The starting design is a nanobody modelled against a DUF3455 domain-containing protein from Cyanobacteriota, lying mainly across the target's strands.

Target sequence: MQPSLSFALALVGLGLLNLSAHATPDLQIPKNLQAPSDQQLLFKLAAQGSQIYECKATNNPTQFEWVLKAPDAVLLDDRGQRSGKHYGGPTWEANDGSKIAGHLQEKTPAPDQNDIPWLLLQVKSHQGTGKFSPVNWIQRVQTQGGKAPDKGCDRAHEKAEVRVSYTANYHFYGASPLQNSLSEY

Starting nanobody: QVQLQESGGGLVQPGGSLRLSCAASGRTSNILSSSWFRQAPGKEREFVAVASVPLGRTFYADSVQGRFTVSRDDAKNTVYLQMNSLKPEDTAVYYCAIERRVDDFSADRYWGQGTQVTVSS

Numbering is sequential along each chain, with no antibody scheme. The binder's CDR1 and CDR3 flank the target stretch from His103 to Lys107, while CDR2 reaches target Glu106, Trp137 and the region around Asn32. All structures and outcomes here are computed, not measured: each effect comes from comparing predicted interfaces. Every variant is judged against the parent sequence, the best design so far.

## Variant 1: positions 32 and 59

Changing leucine 32 to phenylalanine and phenylalanine 59 to proline is predicted to reduce affinity relative to the parent sequence. Binder Leu32, in CDR1, rests against target Leu104 and Gln105, and binder Phe59, in CDR2, against target Lys31. The variant has no reliable placement, so its contacts are unknown. Added bulk at 32 or proline's backbone restriction at 59 could be responsible.

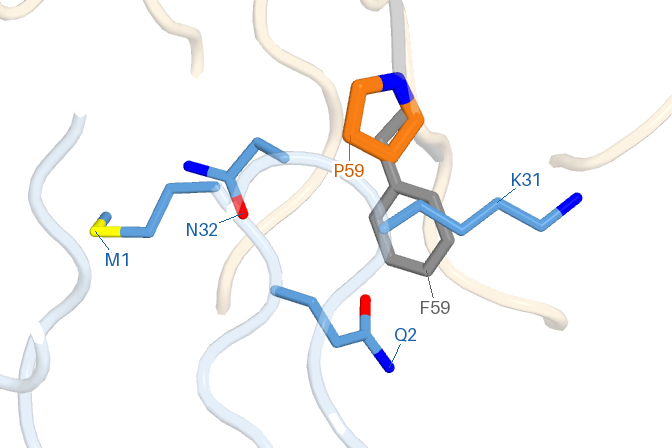
Phenylalanine 59 to proline, overlaid on the parent's pose near target Lys31 and Asn32, with the old side chain gray, the new one orange and target residues blue. Only one of the repeated predictions is pictured each time, with dashes for its possible hydrogen bonds; the text goes by what most predictions agree on, which may be fewer bonds.

## Variant 2: positions 27 and 105

The predicted binding verdict on arginine 27 to isoleucine with phenylalanine 105 to isoleucine: steady. Neither residue at CDR1 position 27 holds a lasting contact. In CDR3, Phe105 lies against a hydrophobic patch of target Leu68, Pro71, Pro90, Leu119 and Leu121, of which isoleucine reaches only Pro90. The contacts do not explain why this loss costs nothing apparent. The parent stays.

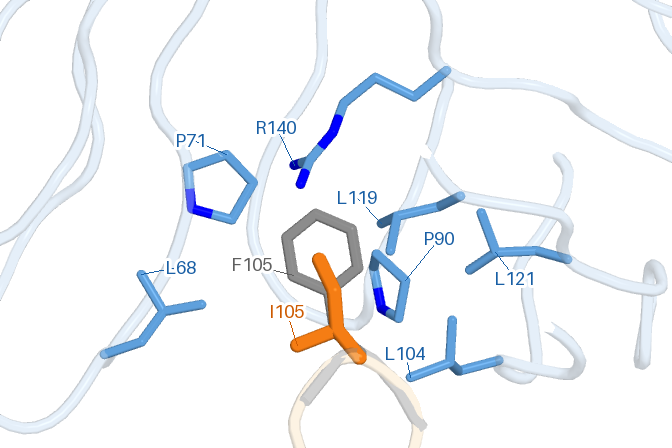
Phenylalanine 105 to isoleucine, among target Leu68, Pro71, Pro90, Leu119 and Leu121.

## Variant 3: positions 27 and 55

I'd call arginine 27 to asparagine with leucine 55 to lysine a loser for predicted binding. Binder Leu55, in CDR2, leans on target Trp137, and the variant cannot be placed with confidence. Replacing that hydrophobic partner with a charged one is the likelier cause, since Arg27 makes no stable contact, but the changes are not tested apart.

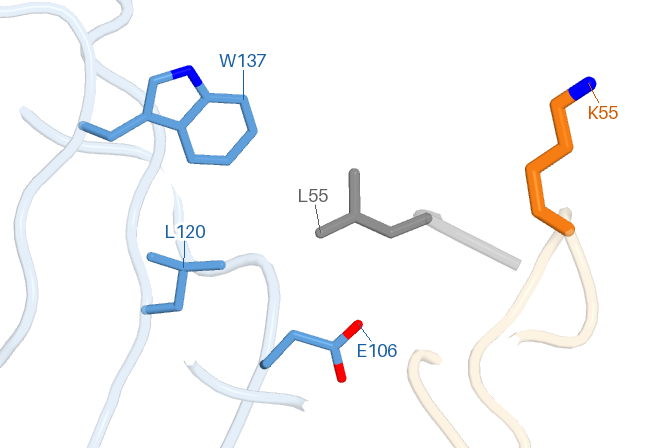
Leucine 55 to lysine, overlaid on the parent's pose near target Glu106, Leu120 and Trp137.

## Variant 4: positions 52 and 106

Serine 52 to glycine with serine 106 to phenylalanine is expected to bind more weakly than the parent. Binder Ser52, in CDR2, hydrogen-bonds to target Glu106, while binder Ser106, in CDR3, only grazes target Leu68 and Leu104. No dependable pose emerges. Glycine removes the bonding hydroxyl and phenylalanine may crowd the leucines; either could matter.

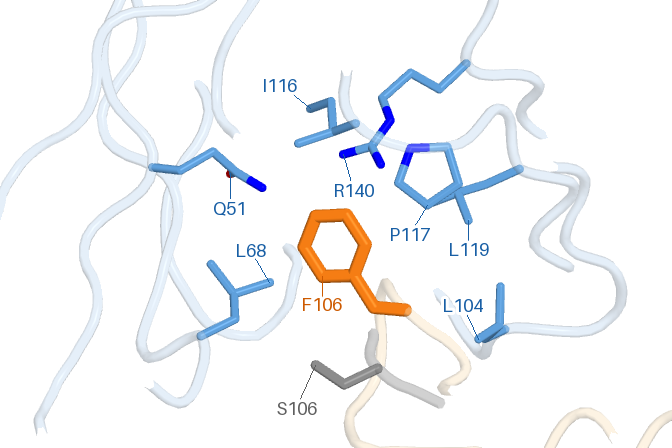
Serine 106 to phenylalanine, overlaid on the parent's pose near target Leu68, Leu104 and Leu119.

## Variant 5: position 57

For arginine 57 to valine, the computed binding verdict is a worsening. Binder Arg57, in CDR2, hydrogen-bonds to the backbone of target Asn32 and Gln34, and without it the placement becomes uncertain. Arginine's long side chain can donate hydrogen bonds to backbone carbonyls; valine presumably lacks both the reach and the chemistry.

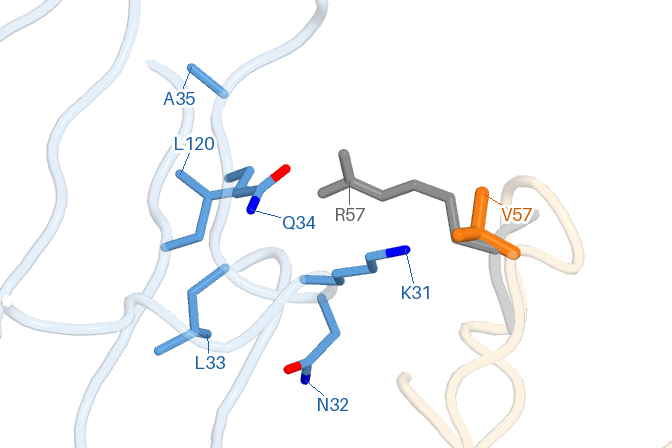
Arginine 57 to valine, overlaid on the parent's pose beside target Lys31 through Ala35.

## Variant 6: position 104

Aspartate 104 to proline counts as a loss for modelled binding. Binder Asp104, in CDR3, fits against target His103 and Lys124, hydrogen-bonding to the first and forming a salt bridge with the second. It also bonds backbone to backbone with target Leu104. Proline has neither the charge nor a backbone NH, which may be why no convincing pose remains.

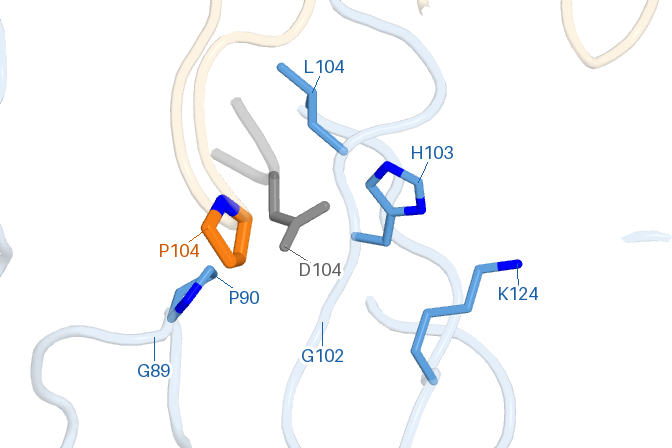
Aspartate 104 to proline, near target His103, Leu104 and Lys124.

## Variant 7: position 52

Serine 52 to tyrosine is predicted to lower affinity compared with the parent. The binder's hydrogen bond to target Glu106 gives way to an unresolved pose. Tyrosine also has a hydroxyl, but carries it beyond a large ring, so it probably cannot occupy the serine's place.

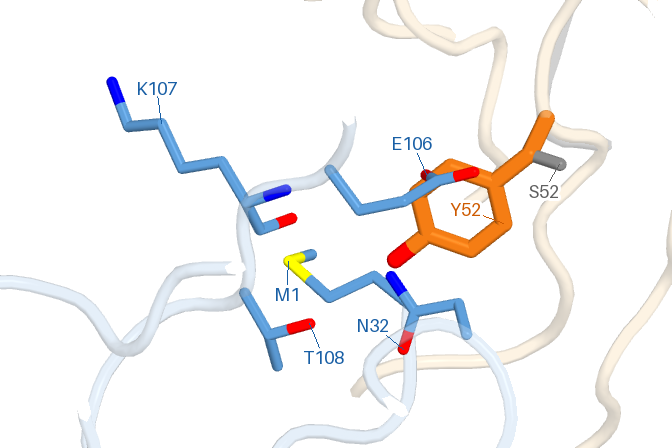
Serine 52 to tyrosine, overlaid on the parent's pose near target Asn32, Glu106 and Thr108.

## Variant 8: positions 27 and 101

With arginine 27 to methionine and arginine 101 to glutamine, the verdict on predicted binding is worse. Binder Arg101, in CDR3, lies along target His103 and hydrogen-bonds to it and to the backbone of target Leu104. The variant finds no trustworthy position. Shorter, neutral glutamine may miss those partners, though the change at noncontacting position 27 cannot be excluded.

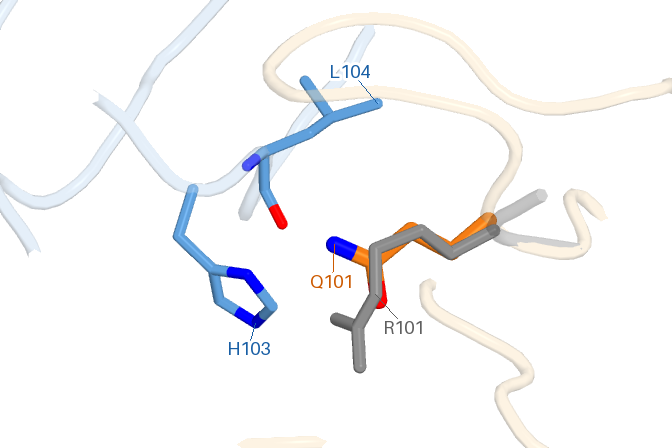
Arginine 101 to glutamine, overlaid on the parent's pose beside target His103 and Leu104.

## Variant 9: positions 101 and 105

I'd rate arginine 101 to glutamine with phenylalanine 105 to proline a setback for expected binding. This alters both the binder's link to target His103 and its ring on the hydrophobic patch, and the pose is again unreliable. Glutamine 101 recurs in weaker predictions, which is suggestive, but it never appears alone, and proline could distort CDR3.

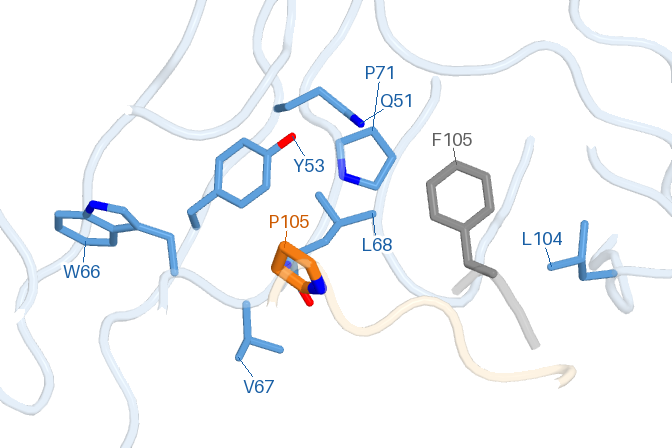
Phenylalanine 105 to proline, overlaid on the parent's pose near target Leu68, Pro71 and Leu104.

## Variant 10: position 52

Against the parent, serine 52 to aspartate is modelled as reducing affinity. It puts a negative charge where the binder's hydroxyl meets negatively charged target Glu106, and no clear placement results. Repulsion is plausible. Together with glycine and tyrosine, this suggests the site suits a small, neutral hydrogen-bond donor.

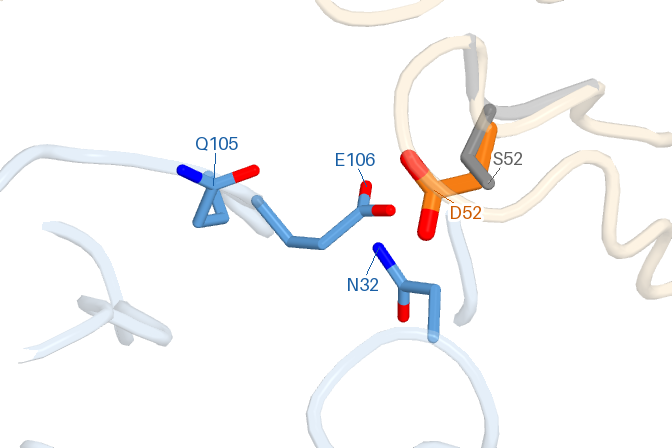
Serine 52 to aspartate, overlaid on the parent's pose near target Asn32, Gln105 and Glu106.

## Variant 11: position 32

The predicted verdict for leucine 32 to arginine is weaker binding. The parent's contact with target Leu104 and Gln105 is replaced by a pose too doubtful to read. A long, positive side chain probably fits this partly hydrophobic spot poorly, especially with target Lys107 nearby.

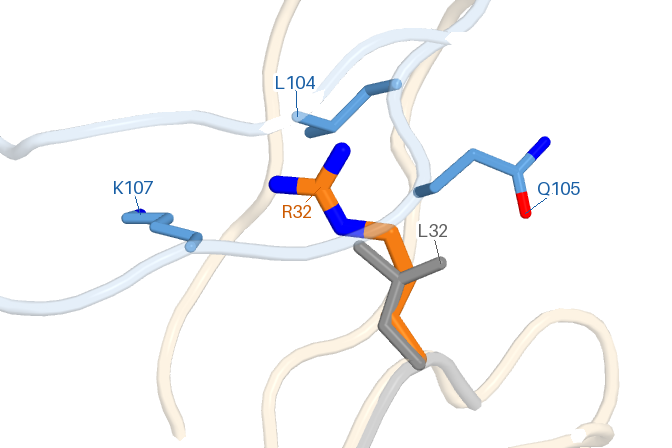
Leucine 32 to arginine, overlaid on the parent's pose near target Leu104, Gln105 and Lys107.

## Variant 12: position 105

I'd call phenylalanine 105 to tyrosine a big winner for predicted binding. The binder's ring keeps target Pro71, Pro90, Leu119 and Leu121, gives up Leu68, and gains His86 and Trp92. Tyrosine also hydrogen-bonds to target His86 and Tyr170. The hydrophobic patch evidently has polar groups within reach, and the added hydroxyl probably satisfies them while the ring stays packed. This variant becomes the parent sequence.

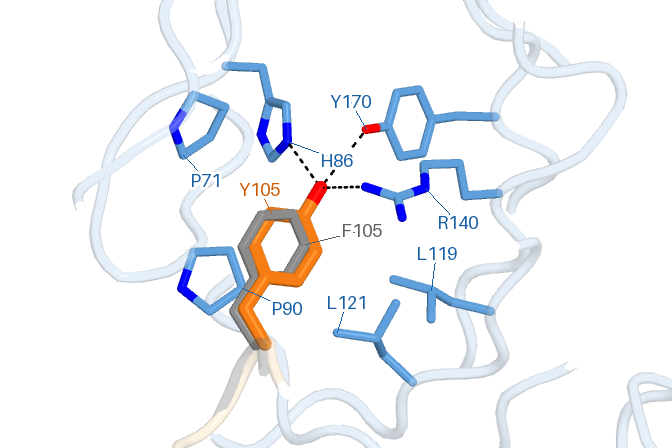
Phenylalanine 105 to tyrosine, among target Pro71, His86, Pro90, Leu119, Leu121, Arg140 and Tyr170.

## Variant 13: positions 32 and 105

Leucine 32 to aspartate with tyrosine 105 to leucine is predicted to reduce affinity greatly relative to the new parent. No credible pose survives. Aspartate brings charge to the contact with target Leu104, while leucine cannot reproduce tyrosine's bonds to target His86 and Tyr170. Their shares of the loss cannot be separated.

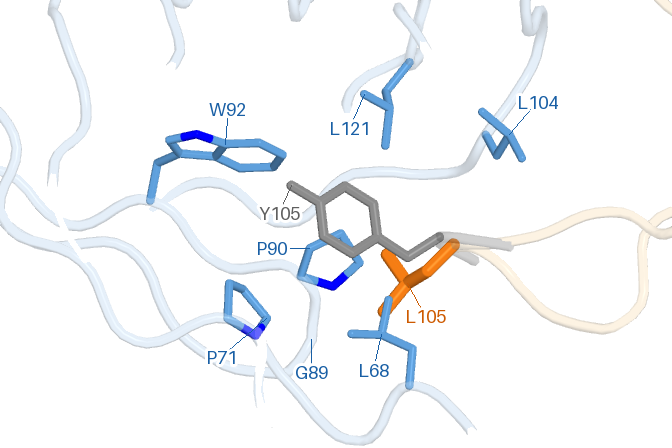
Tyrosine 105 to leucine, overlaid on the parent's pose near target Pro71, Pro90, Trp92 and Leu121.

## Variant 14: positions 107 and 108

The modelled binding verdict on alanine 107 to aspartate with aspartate 108 to tyrosine: greatly improved. Both sit in CDR3. Binder Ala107 offers target Lys107 only a backbone hydrogen bond, whereas aspartate lies against it and forms a salt bridge. Binder Asp108 has no regular partner, but tyrosine rests on target Glu65 and hydrogen-bonds to it.

Elsewhere, binder Phe47 gains target Pro109, and binder Leu55 gains target Gln105 and Glu106. Binder Phe59 leaves target Lys31, and binder Glu99 loses its salt bridge to target Lys107. Better matching of the target's charges may explain the gain, though neither change can claim it alone. Both are carried into the parent sequence.

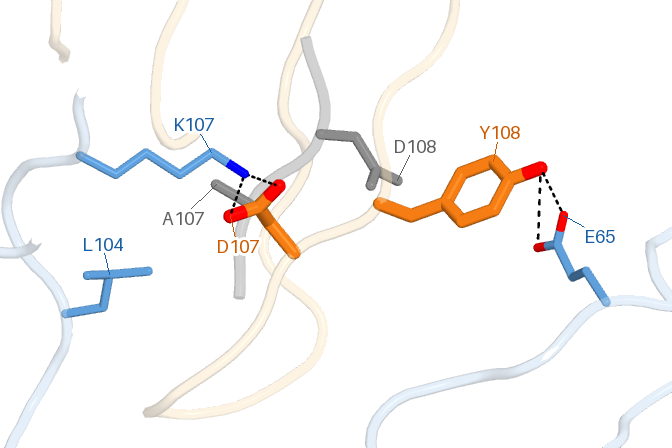
Alanine 107 to aspartate and aspartate 108 to tyrosine, beside target Glu65, Leu104 and Lys107.

## Variant 15: positions 32 and 54

Leucine 32 to isoleucine with proline 54 to arginine looks like a heavy loser for predicted binding. Isoleucine only brushes target Leu104 and Gln105. In CDR2, arginine keeps proline's contact with target Gln105 and adds hydrogen bonds to it and target Gln122. But the pose shifts: binder Arg101 loses its packing on target His103 and its bond to the target Leu104 backbone, and binder Asp104 loses its bond to target His103. The new local bonds apparently cannot repay that disruption.

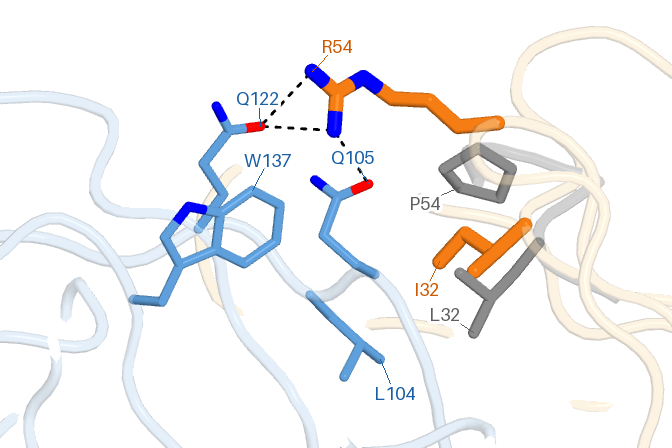
Leucine 32 to isoleucine and proline 54 to arginine, near target Leu104, Gln105, Gln122 and Trp137.

## Variant 16: position 105

Tyrosine 105 to methionine is expected to bind far more weakly than the parent. There, binder Tyr105 covers the hydrophobic patch and hydrogen-bonds to target His86, Tyr170 and now Arg140. Methionine touches only target Gly88, Gly89 and Pro90. Binder Asp104 loses its backbone bond to target Leu104 and its packing on target Lys124, and binder Leu32 leaves target Gln105, although binder Glu99 regains its salt bridge to target Lys107. Hydrophobicity alone seems unable to replace a ring tipped with a hydroxyl.

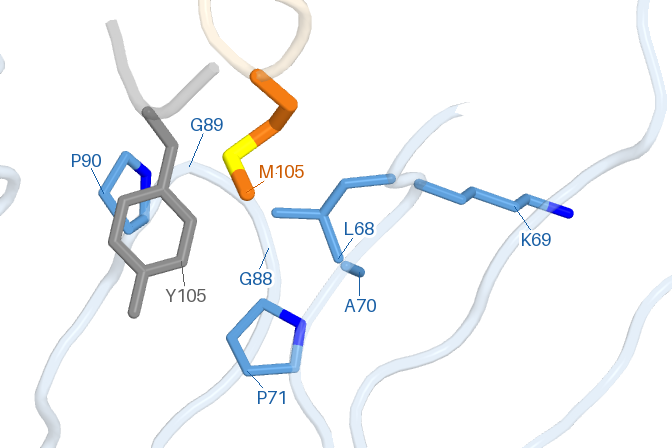
Tyrosine 105 to methionine, with the parent overlaid on the variant's pose, near target Pro71, Gly88, Gly89 and Pro90.

## Variant 17: positions 32 and 101

For leucine 32 to isoleucine with arginine 101 to proline, the verdict on computed binding is much worse. Both binder positions face the target stretch from His103 to Gln105, and the variant has no believable placement. Proline cannot supply arginine's hydrogen bonds, and isoleucine's different branching may loosen the packing, so either could contribute.

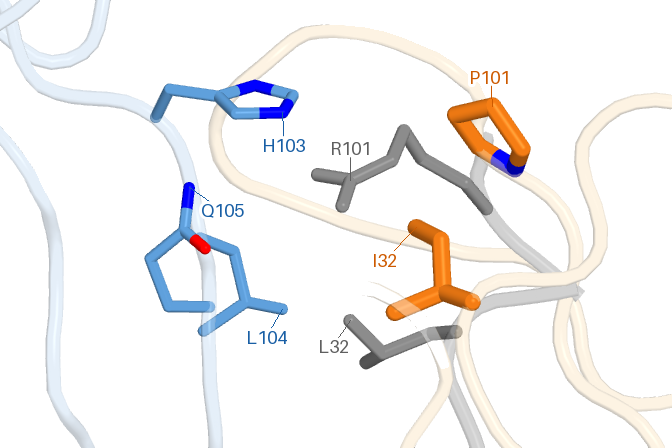
Leucine 32 to isoleucine and arginine 101 to proline, beside target His103, Leu104 and Gln105.

## Variant 18: positions 54 and 104

I'd call proline 54 to histidine with aspartate 104 to threonine a major loss for predicted binding. The pose cannot be established. Threonine keeps a backbone NH but, like proline at 104, lacks the charge to pair with target Lys124. Histidine may also disturb the fit that binder Pro54 has against target Gln105, so the cause stays open.

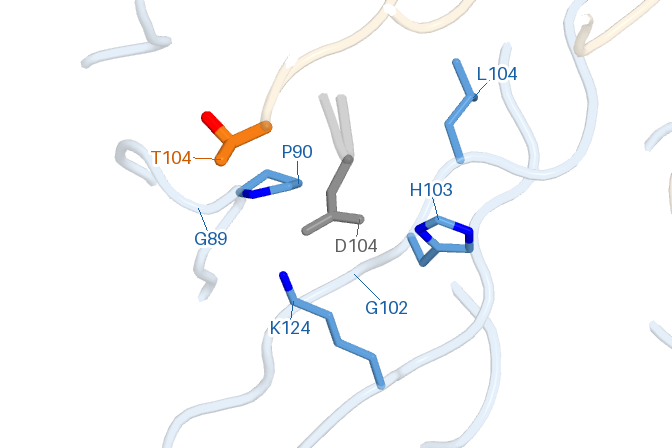
Aspartate 104 to threonine, overlaid on the parent's pose near target His103, Leu104 and Lys124.

## What the predictions favor

The best design overall is variant 14, carrying phenylalanine 105 to tyrosine, alanine 107 to aspartate and aspartate 108 to tyrosine. It has a confidently modelled interface and is predicted to bind far better than the start.

Final sequence: QVQLQESGGGLVQPGGSLRLSCAASGRTSNILSSSWFRQAPGKEREFVAVASVPLGRTFYADSVQGRFTVSRDDAKNTVYLQMNSLKPEDTAVYYCAIERRVDDYSDYRYWGQGTQVTVSS

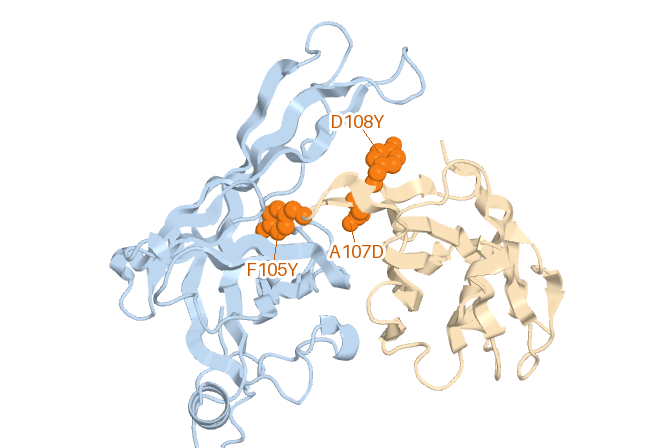
The whole final complex, with the target pale blue, the binder pale orange and side chains that differ from the start as orange spheres.

The predictions favor an interface centered on CDR3. The clearest preference is tyrosine at binder 105, with its ring on the target's prolines and leucines and its hydroxyl toward target His86, Arg140 and Tyr170. Around it, they favor Asp104 for target His103 and Lys124, and the long donor Arg101 for target His103 and the Leu104 backbone. Binder Asp107 and Tyr108, supported only as a pair, complement target Lys107 and Glu65. Binder Arg109 remains close to the like charge of target Lys107, an untested concern.

In CDR1 and CDR2, the models favor keeping hydrophobic Leu32 against target Leu104, a small hydroxyl at 52 for target Glu106, and Arg57 for the backbone of target Asn32 and Gln34. Binder Pro54, Leu55 and Phe59 add packing, though each is changed only in combination. The predictions argue against charge at 32, bulk or negative charge at 52, a short hydrophobic residue at 57, proline at the CDR3 contact positions, and new bonds that come at the cost of the binder's hold on target His103 and Leu104.